Engineer: The site includes the very first residue of the target, a methionine sitting just ahead of a helix. The target is Sperm flagellar protein 2-like, from Eumetazoa, possibly a single domain of it: MSEILCQWLNQELKVSRTVSPKSFAKAFSSGYLIGEVLHKFELQDDFSEFSESRVSSAKLNNFSRLEPTLHLLGVQFDQNVAHSIITEKPGAATKLLYQLYIALQKKKKSGLTGMEMQTMQPPTNLRLQNMKSDAFREAST

The starting design is a 63-residue minibinder: SRRRREEEIERRMREAEEEFAEFRADYIAQGPPSGEELRDMREFLREYMRRLRARLEAEFAAQ

Backbone model:
Amino acid sequence: MSEILCQWLNQELKVSRTVSPKSFAKAFSSGYLIGEVLHKFELQDDFSEFSESRVSSAKLNNFSRLEPTLHLLGVQFDQNVAHSIITEKPGAATKLLYQLYIALQKKKKSGLTGMEMQTMQPPTNLRLQNMKSDAFREAST
Amino acid sequence: SRRRREEEIERRMREAEEEFAEFRADYIAQGPPSGEELRDMREFLREYMRRLRARLEAEFAAQ
């Protein structure tokens, strides 16, 4: 499974670091390459604020910046998912990249600019179970 | 050695399919998927297996 995601990342998107199935978990553990992917689709305006540092605070900062964009794309993402990816839990990064691939391919294939993905339909499934940020209180009403 | 190549490709294809089945089971365990999500998984698997076979055939042809 990760072989095809690597082909997409390396050959189609041409991300800044070559990714292999063996290096997949480590390559995505900081969230930097996720930000790069989103930036190539013009979905992450603050990519210049992302850090390649492997220091935990830098990784957490990167994932905090990714959260709104991942939610808009319908990717299942919360603090537990971020922790699993940061700690390189087997399959964690692959699951996120699968969901990202599907969301981005749908956008490209249907001719959408992301407008239907980002528009006025509020999320009907409230997956806010581990959100502790005040930023989401207003969105839940 | 063509027979050996075909056996290796078939092994790699089975391995990839088993990995996807495990991924699907984990994905579904988090809650019932929508019809759209099920179609996405089927379409992804079809394309994944097609691309994997094409790459493996090209890889062995270059040897």

How does it sit on the site?

Analyst: All the structures and effects here are computed predictions, judged at the interface, and none is measured. The binder uses two helices. From the first, Phe20, Phe23 and Tyr27 lie across the target's Met1, Lys95, Tyr98 and Gln99. From the second, Phe44 and Tyr48 cover the target's Met1, Ile4, Tyr98, Tyr101 and Ile102, with salt bridges on either side.

Engineer: With that as the incumbent, how does a candidate carrying Tyr27Phe, Tyr48Gln and Arg55Ile fare?

Analyst: It is far inferior by the score, with no reliable pose. Tyr48 in the incumbent hydrogen-bonds to the backbone of target Met1 and packs against Ile4, while Arg55 pairs with target Glu3. Glutamine offers less nonpolar surface, isoleucine has no charge, and Tyr27 loses its hydroxyl. Any of these could matter.

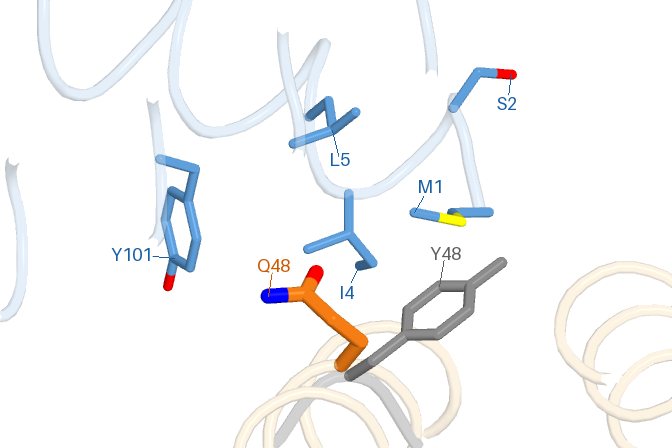
Tyr48Gln near target Met1, Ile4 and Tyr101, with the old side chain gray, the new one orange and target residues blue. The close-ups each come from a single predicted structure, whose polar contacts are dashed; a bond that most other predictions lack is treated as absent in the text.

Engineer: What about Asp40Pro, in the second helix?

Analyst: That is predicted to destabilize the complex severely, and no dependable placement emerges. Asp40 rests on target Ile102 and forms a salt bridge with Lys106. Proline removes the charge and probably disturbs the helix too.

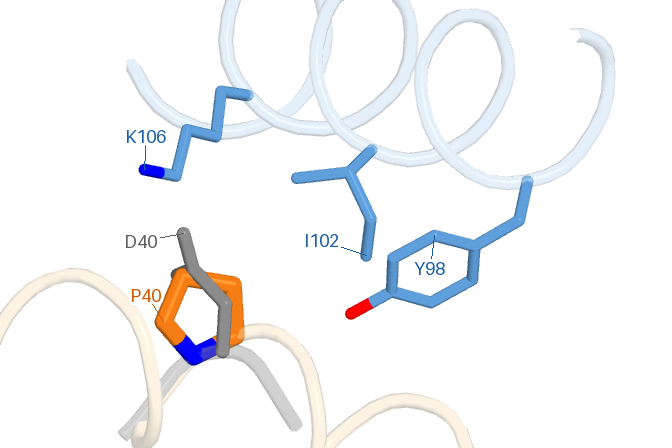
Asp40Pro beside target Tyr98, Ile102 and Lys106.

Engineer: And Arg12Trp, Phe23Tyr and Tyr48Phe together?

Analyst: Binding is predicted to weaken sharply, and the pose is uncertain. Arg12 only grazes target Glu3, but Phe23 sits against Met1, Lys95 and Tyr98, where an added hydroxyl may fit poorly. Phenylalanine at 48 cannot keep the hydrogen bond to target Met1. The effects can't be separated.

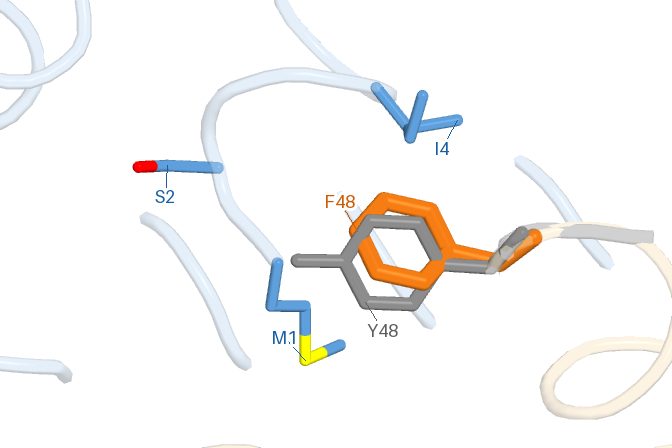
Tyr48Phe near target Met1, Ser2 and Ile4.

Engineer: What does Tyr27Trp do alone?

Analyst: It is predicted to strengthen binding, and this candidate becomes the incumbent. Tyrosine at this first-helix position lies against target Tyr98 and Gln99. Tryptophan keeps both and adds Lys95, plausibly because its broader ring reaches the lysine's nonpolar stem.

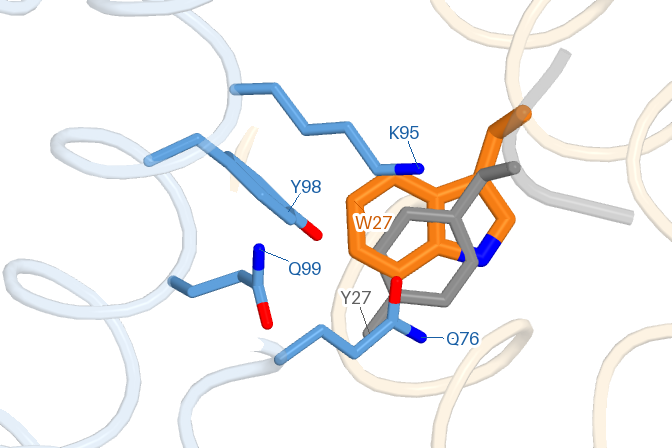
Tyr27Trp among target Gln76, Lys95, Tyr98 and Gln99.

Engineer: Next come Glu43Asp, Glu47Arg and Tyr48Leu, all in the second helix.

Analyst: The score puts them far below the incumbent, without a trustworthy pose. Glu43 forms a salt bridge with target Lys109, which the shorter aspartate may not reach. Glu47 only brushes target Tyr101, and Tyr48 now rests just on Ile4. No single change can be blamed.

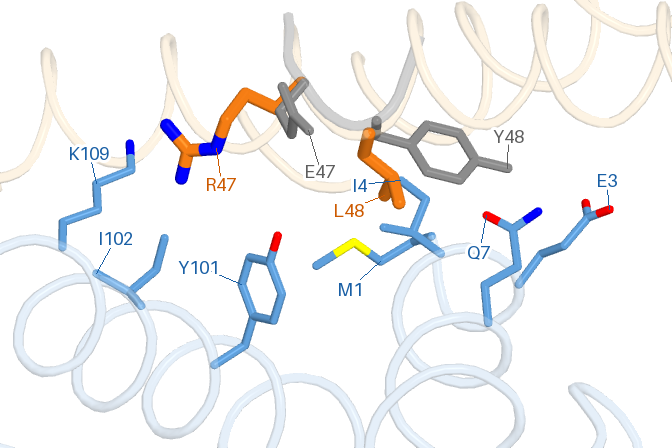
Tyr48Leu and Glu47Arg with target Ile4, Tyr101 and Lys109.

Engineer: How about Gln30Glu, Met41Phe and Arg51Lys?

Analyst: That candidate is inferior by the score. The binder shifts, and Glu30 merely skims target Lys89 and Lys95, where Gln30 had a hydrogen bond to Lys95. Phe41 packs against target Tyr98, replacing a backbone hydrogen bond, and Lys51 lacks Arg51's salt bridge to target Glu12. The binder's Arg12, Glu19 and Trp27 also lose contacts.

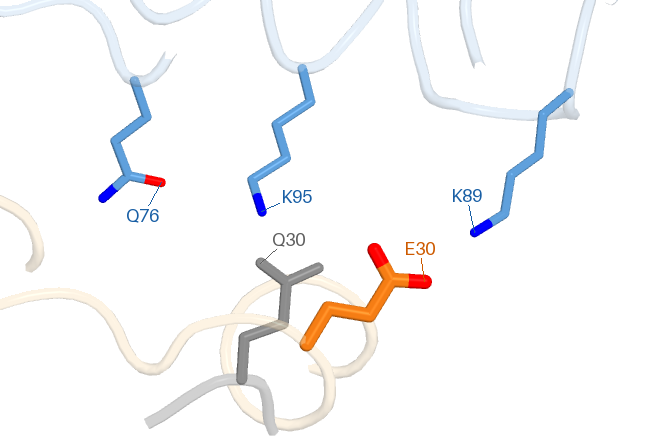
Gln30Glu near target Gln76, Lys89 and Lys95.

Engineer: Suppose the changes are Asp40Phe, Phe44Trp and Tyr48Ile.

Analyst: Then the complex is predicted to be much less stable, with no credible pose. Phe44 is surrounded by target Met1, Ile4, Leu5, Tyr98, Tyr101 and Ile102, so tryptophan may be too large. The salt bridge from position 40 to target Lys106 also becomes impossible, and the ring against Ile4 is gone.

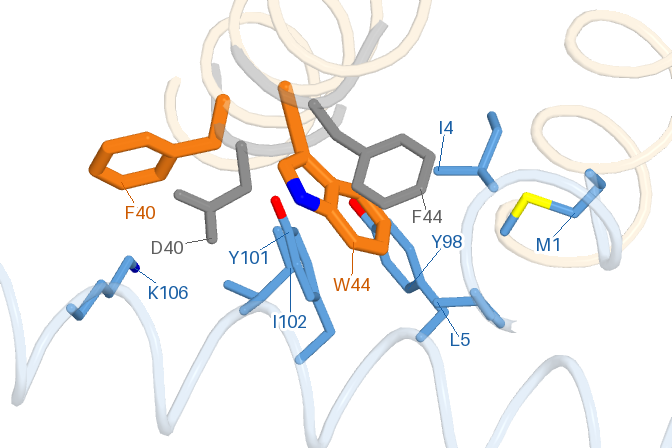
Phe44Trp and Asp40Phe with target Met1, Tyr98, Ile102 and Lys106.

Engineer: And Phe23Trp with Asp40Met and Glu47Pro?

Analyst: A large weakening of binding is predicted, and the placement is again unresolved. Tryptophan may crowd Phe23's spot beside target Met1 and Tyr98, methionine cannot pair with Lys106, and proline may strain the second helix. These remain guesses.

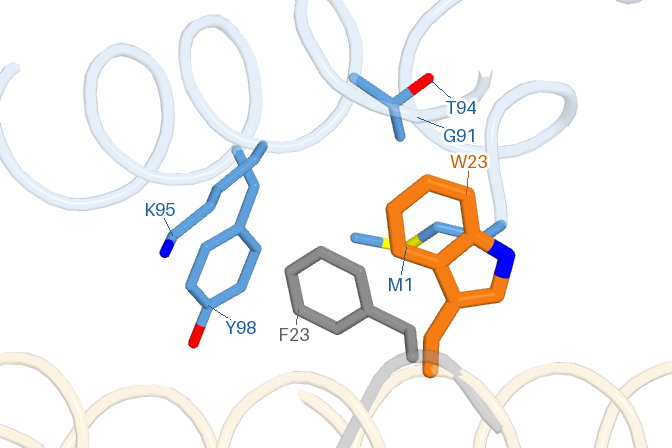
Phe23Trp near target Met1, Thr94, Lys95 and Tyr98.

Engineer: What happens with Met41Phe by itself?

Analyst: It is far inferior by the score and yields no convincing pose. Met41 hydrogen-bonds to target Tyr98 through its backbone, which phenylalanine could also do. The rigid ring may fit badly in this version of the binder, but the contacts don't establish that.

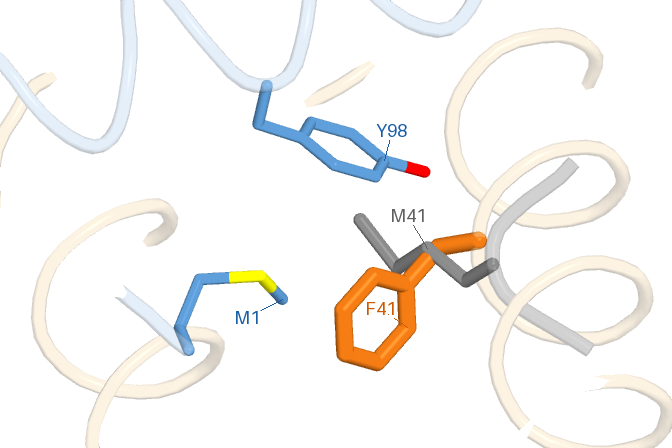
Met41Phe beside target Met1 and Tyr98.

Engineer: Take Gln30Glu, Arg51Lys and Glu57Arg.

Analyst: These are predicted to stabilize the complex, giving a new incumbent. Glu30 turns the hydrogen bond with target Lys95 into a salt bridge, Lys51 preserves the pairing with target Glu12, and position 57 stays off the interface. The binder's Arg12, Glu19 and Met41 lose contacts, yet the balance is favorable. Charge matching may contribute, though Glu30 and Lys51 made neither bridge in the shifted candidate with Phe41.

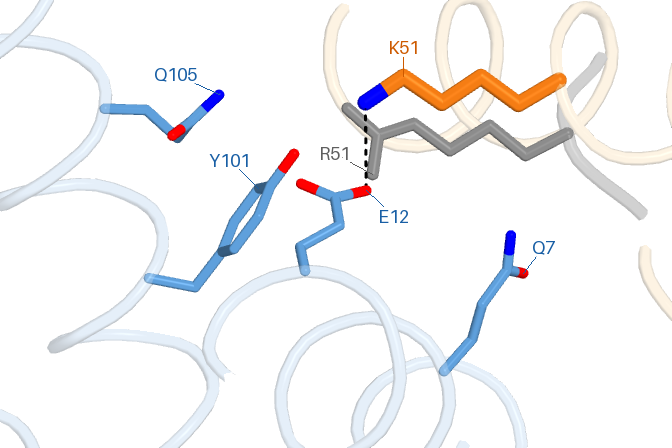
Arg51Lys near target Gln7, Glu12, Tyr101 and Gln105.

Engineer: And Met41Phe on this incumbent?

Analyst: It is predicted to weaken binding greatly. The ring lies against target Tyr98, which the methionine hardly reaches, but the binder moves. Trp27 leaves target Gln99, Asp40 leaves Ile102, and Glu43 loses Lys109. New contacts from Phe20 to target Ile4 and from Glu30 to Lys89 apparently don't compensate.

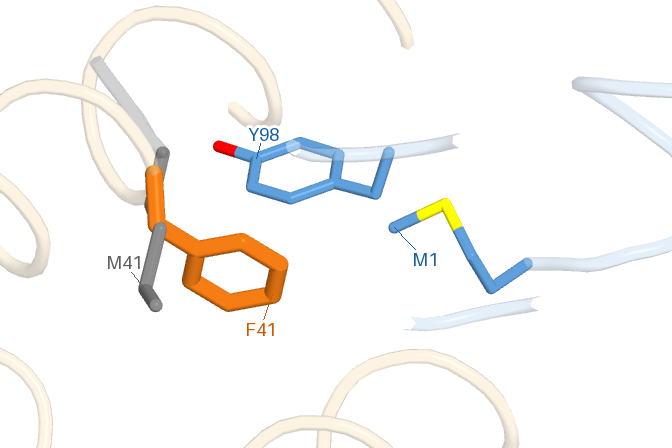
Met41Phe with target Met1 and Tyr98.

Engineer: What of Glu15Arg, Tyr48Leu and Arg55His?

Analyst: The candidate is superior by the score, so all three carry forward. Leu48 reaches target Tyr101 as well as Ile4, suggesting that a compact nonpolar side chain suits this patch. His55 settles against target Gln11, whereas Arg55 only grazed Gln7. Arg15 makes no lasting contact. Elsewhere, the binder's Arg12, Glu19 and Met41 regain their contacts with target Glu3, Met1 and Tyr98, and Glu19 no longer sits close to the like-charged Glu3. Leu48 was also in a candidate that fell far behind, so context seems to matter.

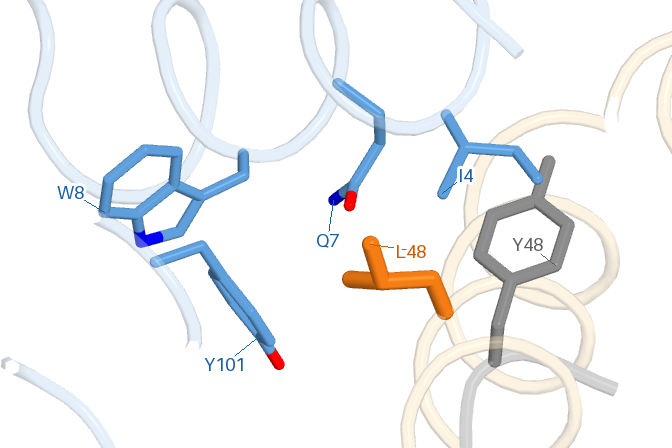
Tyr48Leu among target Ile4, Gln7, Trp8 and Tyr101.

Engineer: How does Leu45Tyr compare, in the second helix?

Analyst: Stronger binding is predicted, and it takes over as the incumbent. Leu45 has only a glancing contact with target Ile4, and Tyr45 has no steady one. His55 gains packing against target Gln7, so the effect may be indirect, but the contacts don't really explain it.

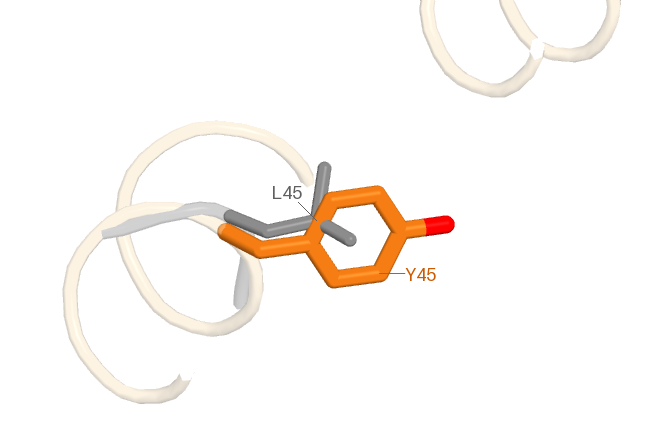
Leu45Tyr, with no target residue close enough to draw.

Engineer: And Ile9Val, in the first helix?

Analyst: The score is essentially unchanged, and the incumbent stays. Neither side chain engages the target, so losing a methyl group there probably matters little.

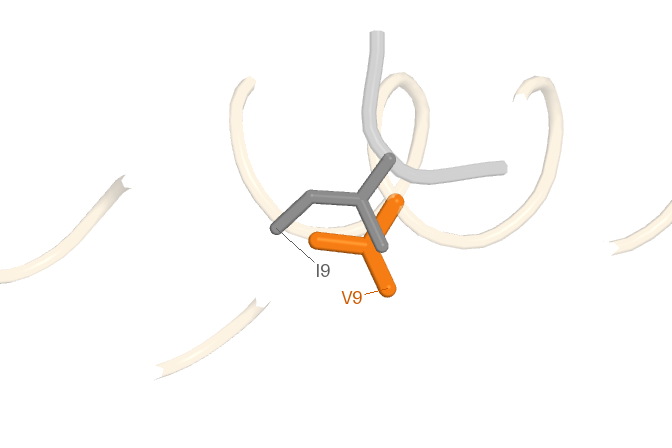
Ile9Val, with no target residue near enough to show.

Engineer: Consider Arg42Phe, Leu48Tyr and His55Arg.

Analyst: Together they are predicted to destabilize the complex greatly. Tyr48 keeps target Ile4 but loses Tyr101, and Arg55 trades packing on Gln7 and Gln11 for a hydrogen bond to Gln7. Position 42 is out of contact either way. The binder shifts, its Arg12 loses the bridge to target Glu3, and its Glu19 approaches that same acid. Met49 and Lys51 lose packing too. This fits a preference for leucine and histidine, without isolating either.

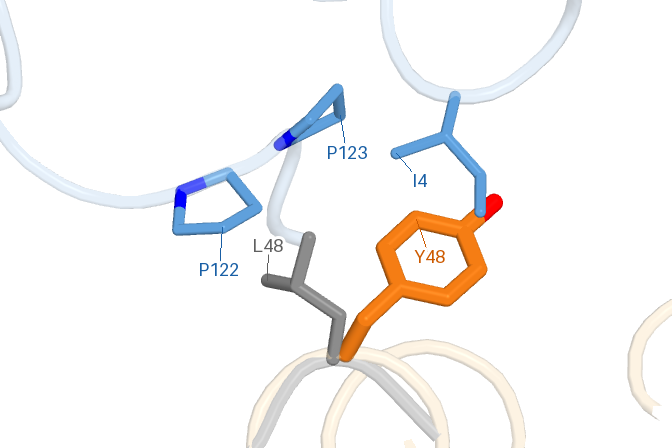
Leu48Tyr with target Ile4, Pro122 and Pro123.

Engineer: What about Met41Phe combined with Glu47Arg and Arg50Pro?

Analyst: That set is superior by the score and becomes the incumbent. Phe41 keeps the packing against target Tyr98 without the backbone hydrogen bond. Arg47 reaches target Gln105, where Glu47 had no steady partner. Pro50, like the arginine before it, stays clear of the target, and Leu52 loses touch with target Gln7. Phe41 fared badly in earlier backgrounds, so the altered second helix may accommodate it differently, but the contacts don't show how.

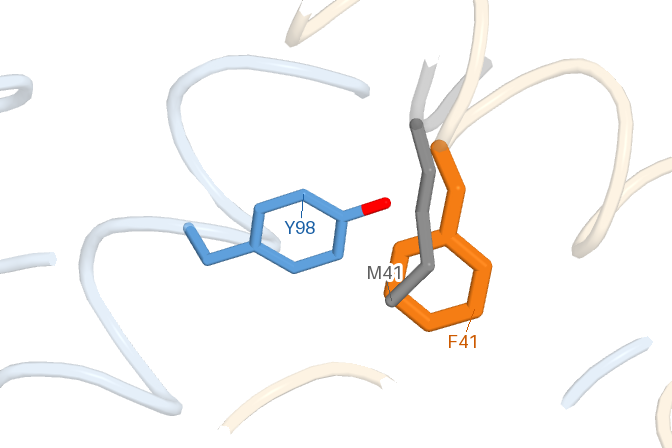
Met41Phe beside target Tyr98.

Engineer: And Glu19Arg, Glu43Ile and Lys51Glu?

Analyst: Binding is predicted to weaken drastically, with no reliable pose, so the incumbent stands. Glu19 packs against target Met1 and hydrogen-bonds to its backbone, an arrangement arginine may not reproduce. Glu51 would put an acid opposite target Glu12, replacing a salt bridge with likely repulsion. Glu43 scarcely contacts target Lys109 by now.

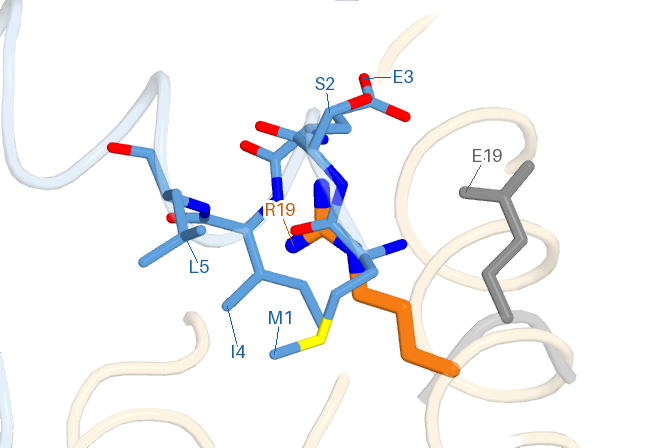
Glu19Arg near target Met1, Ser2, Glu3 and Ile4.

Engineer: Which design comes out best overall?

Analyst: The one combining Glu15Arg, Tyr27Trp, Gln30Glu, Met41Phe, Leu45Tyr, Glu47Arg, Tyr48Leu, Arg50Pro, Arg51Lys, Arg55His and Glu57Arg. It is far superior to the start by the score, and its interface is confidently predicted. Its sequence is: SRRRREEEIERRMRRAEEEFAEFRADWIAEGPPSGEELRDFREFYRRLMPKLRAHLRAEFAAQ

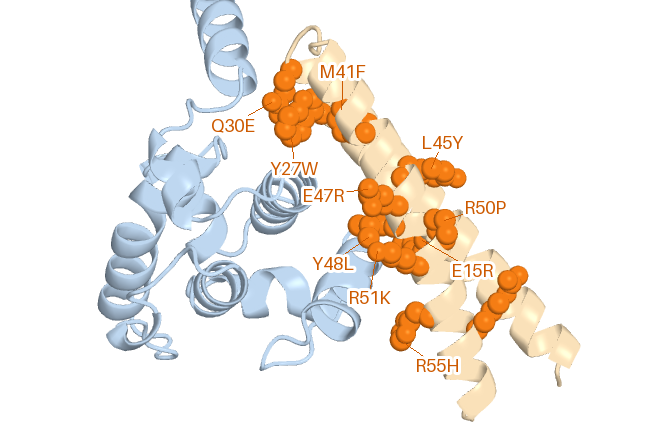
The whole final complex, with the target pale blue, the binder pale orange and side chains that differ from the start as orange spheres.

Engineer: So what does this target want from a binder?

Analyst: The predictions favor a nonpolar center over the target's Met1, Ile4, Tyr98 and Tyr101, supplied by phenylalanines at binder positions 20, 23 and 44 and a leucine at 48. Tryptophan at 27, spanning target Lys95, Tyr98 and Gln99, is the clearest gain from a single interface change.

Around that center they favor complementary polar groups: Glu19 at the backbone of target Met1, Glu30 facing Lys95, and Glu36 and Asp40 facing Lys106. The binder's Arg12 and Lys51 meet the target's Glu3 and Glu12, and His55 lies along target Gln7 and Gln11.

They argue against proline at 40 and, less directly because other changes came along, against larger rings at 23 or 44, losing the acid at 40, and reversing the charges at 19 or 51. Phenylalanine at 41 depends on its surroundings, and is best avoided where its contact with target Tyr98 comes at the cost of the rest of the pose.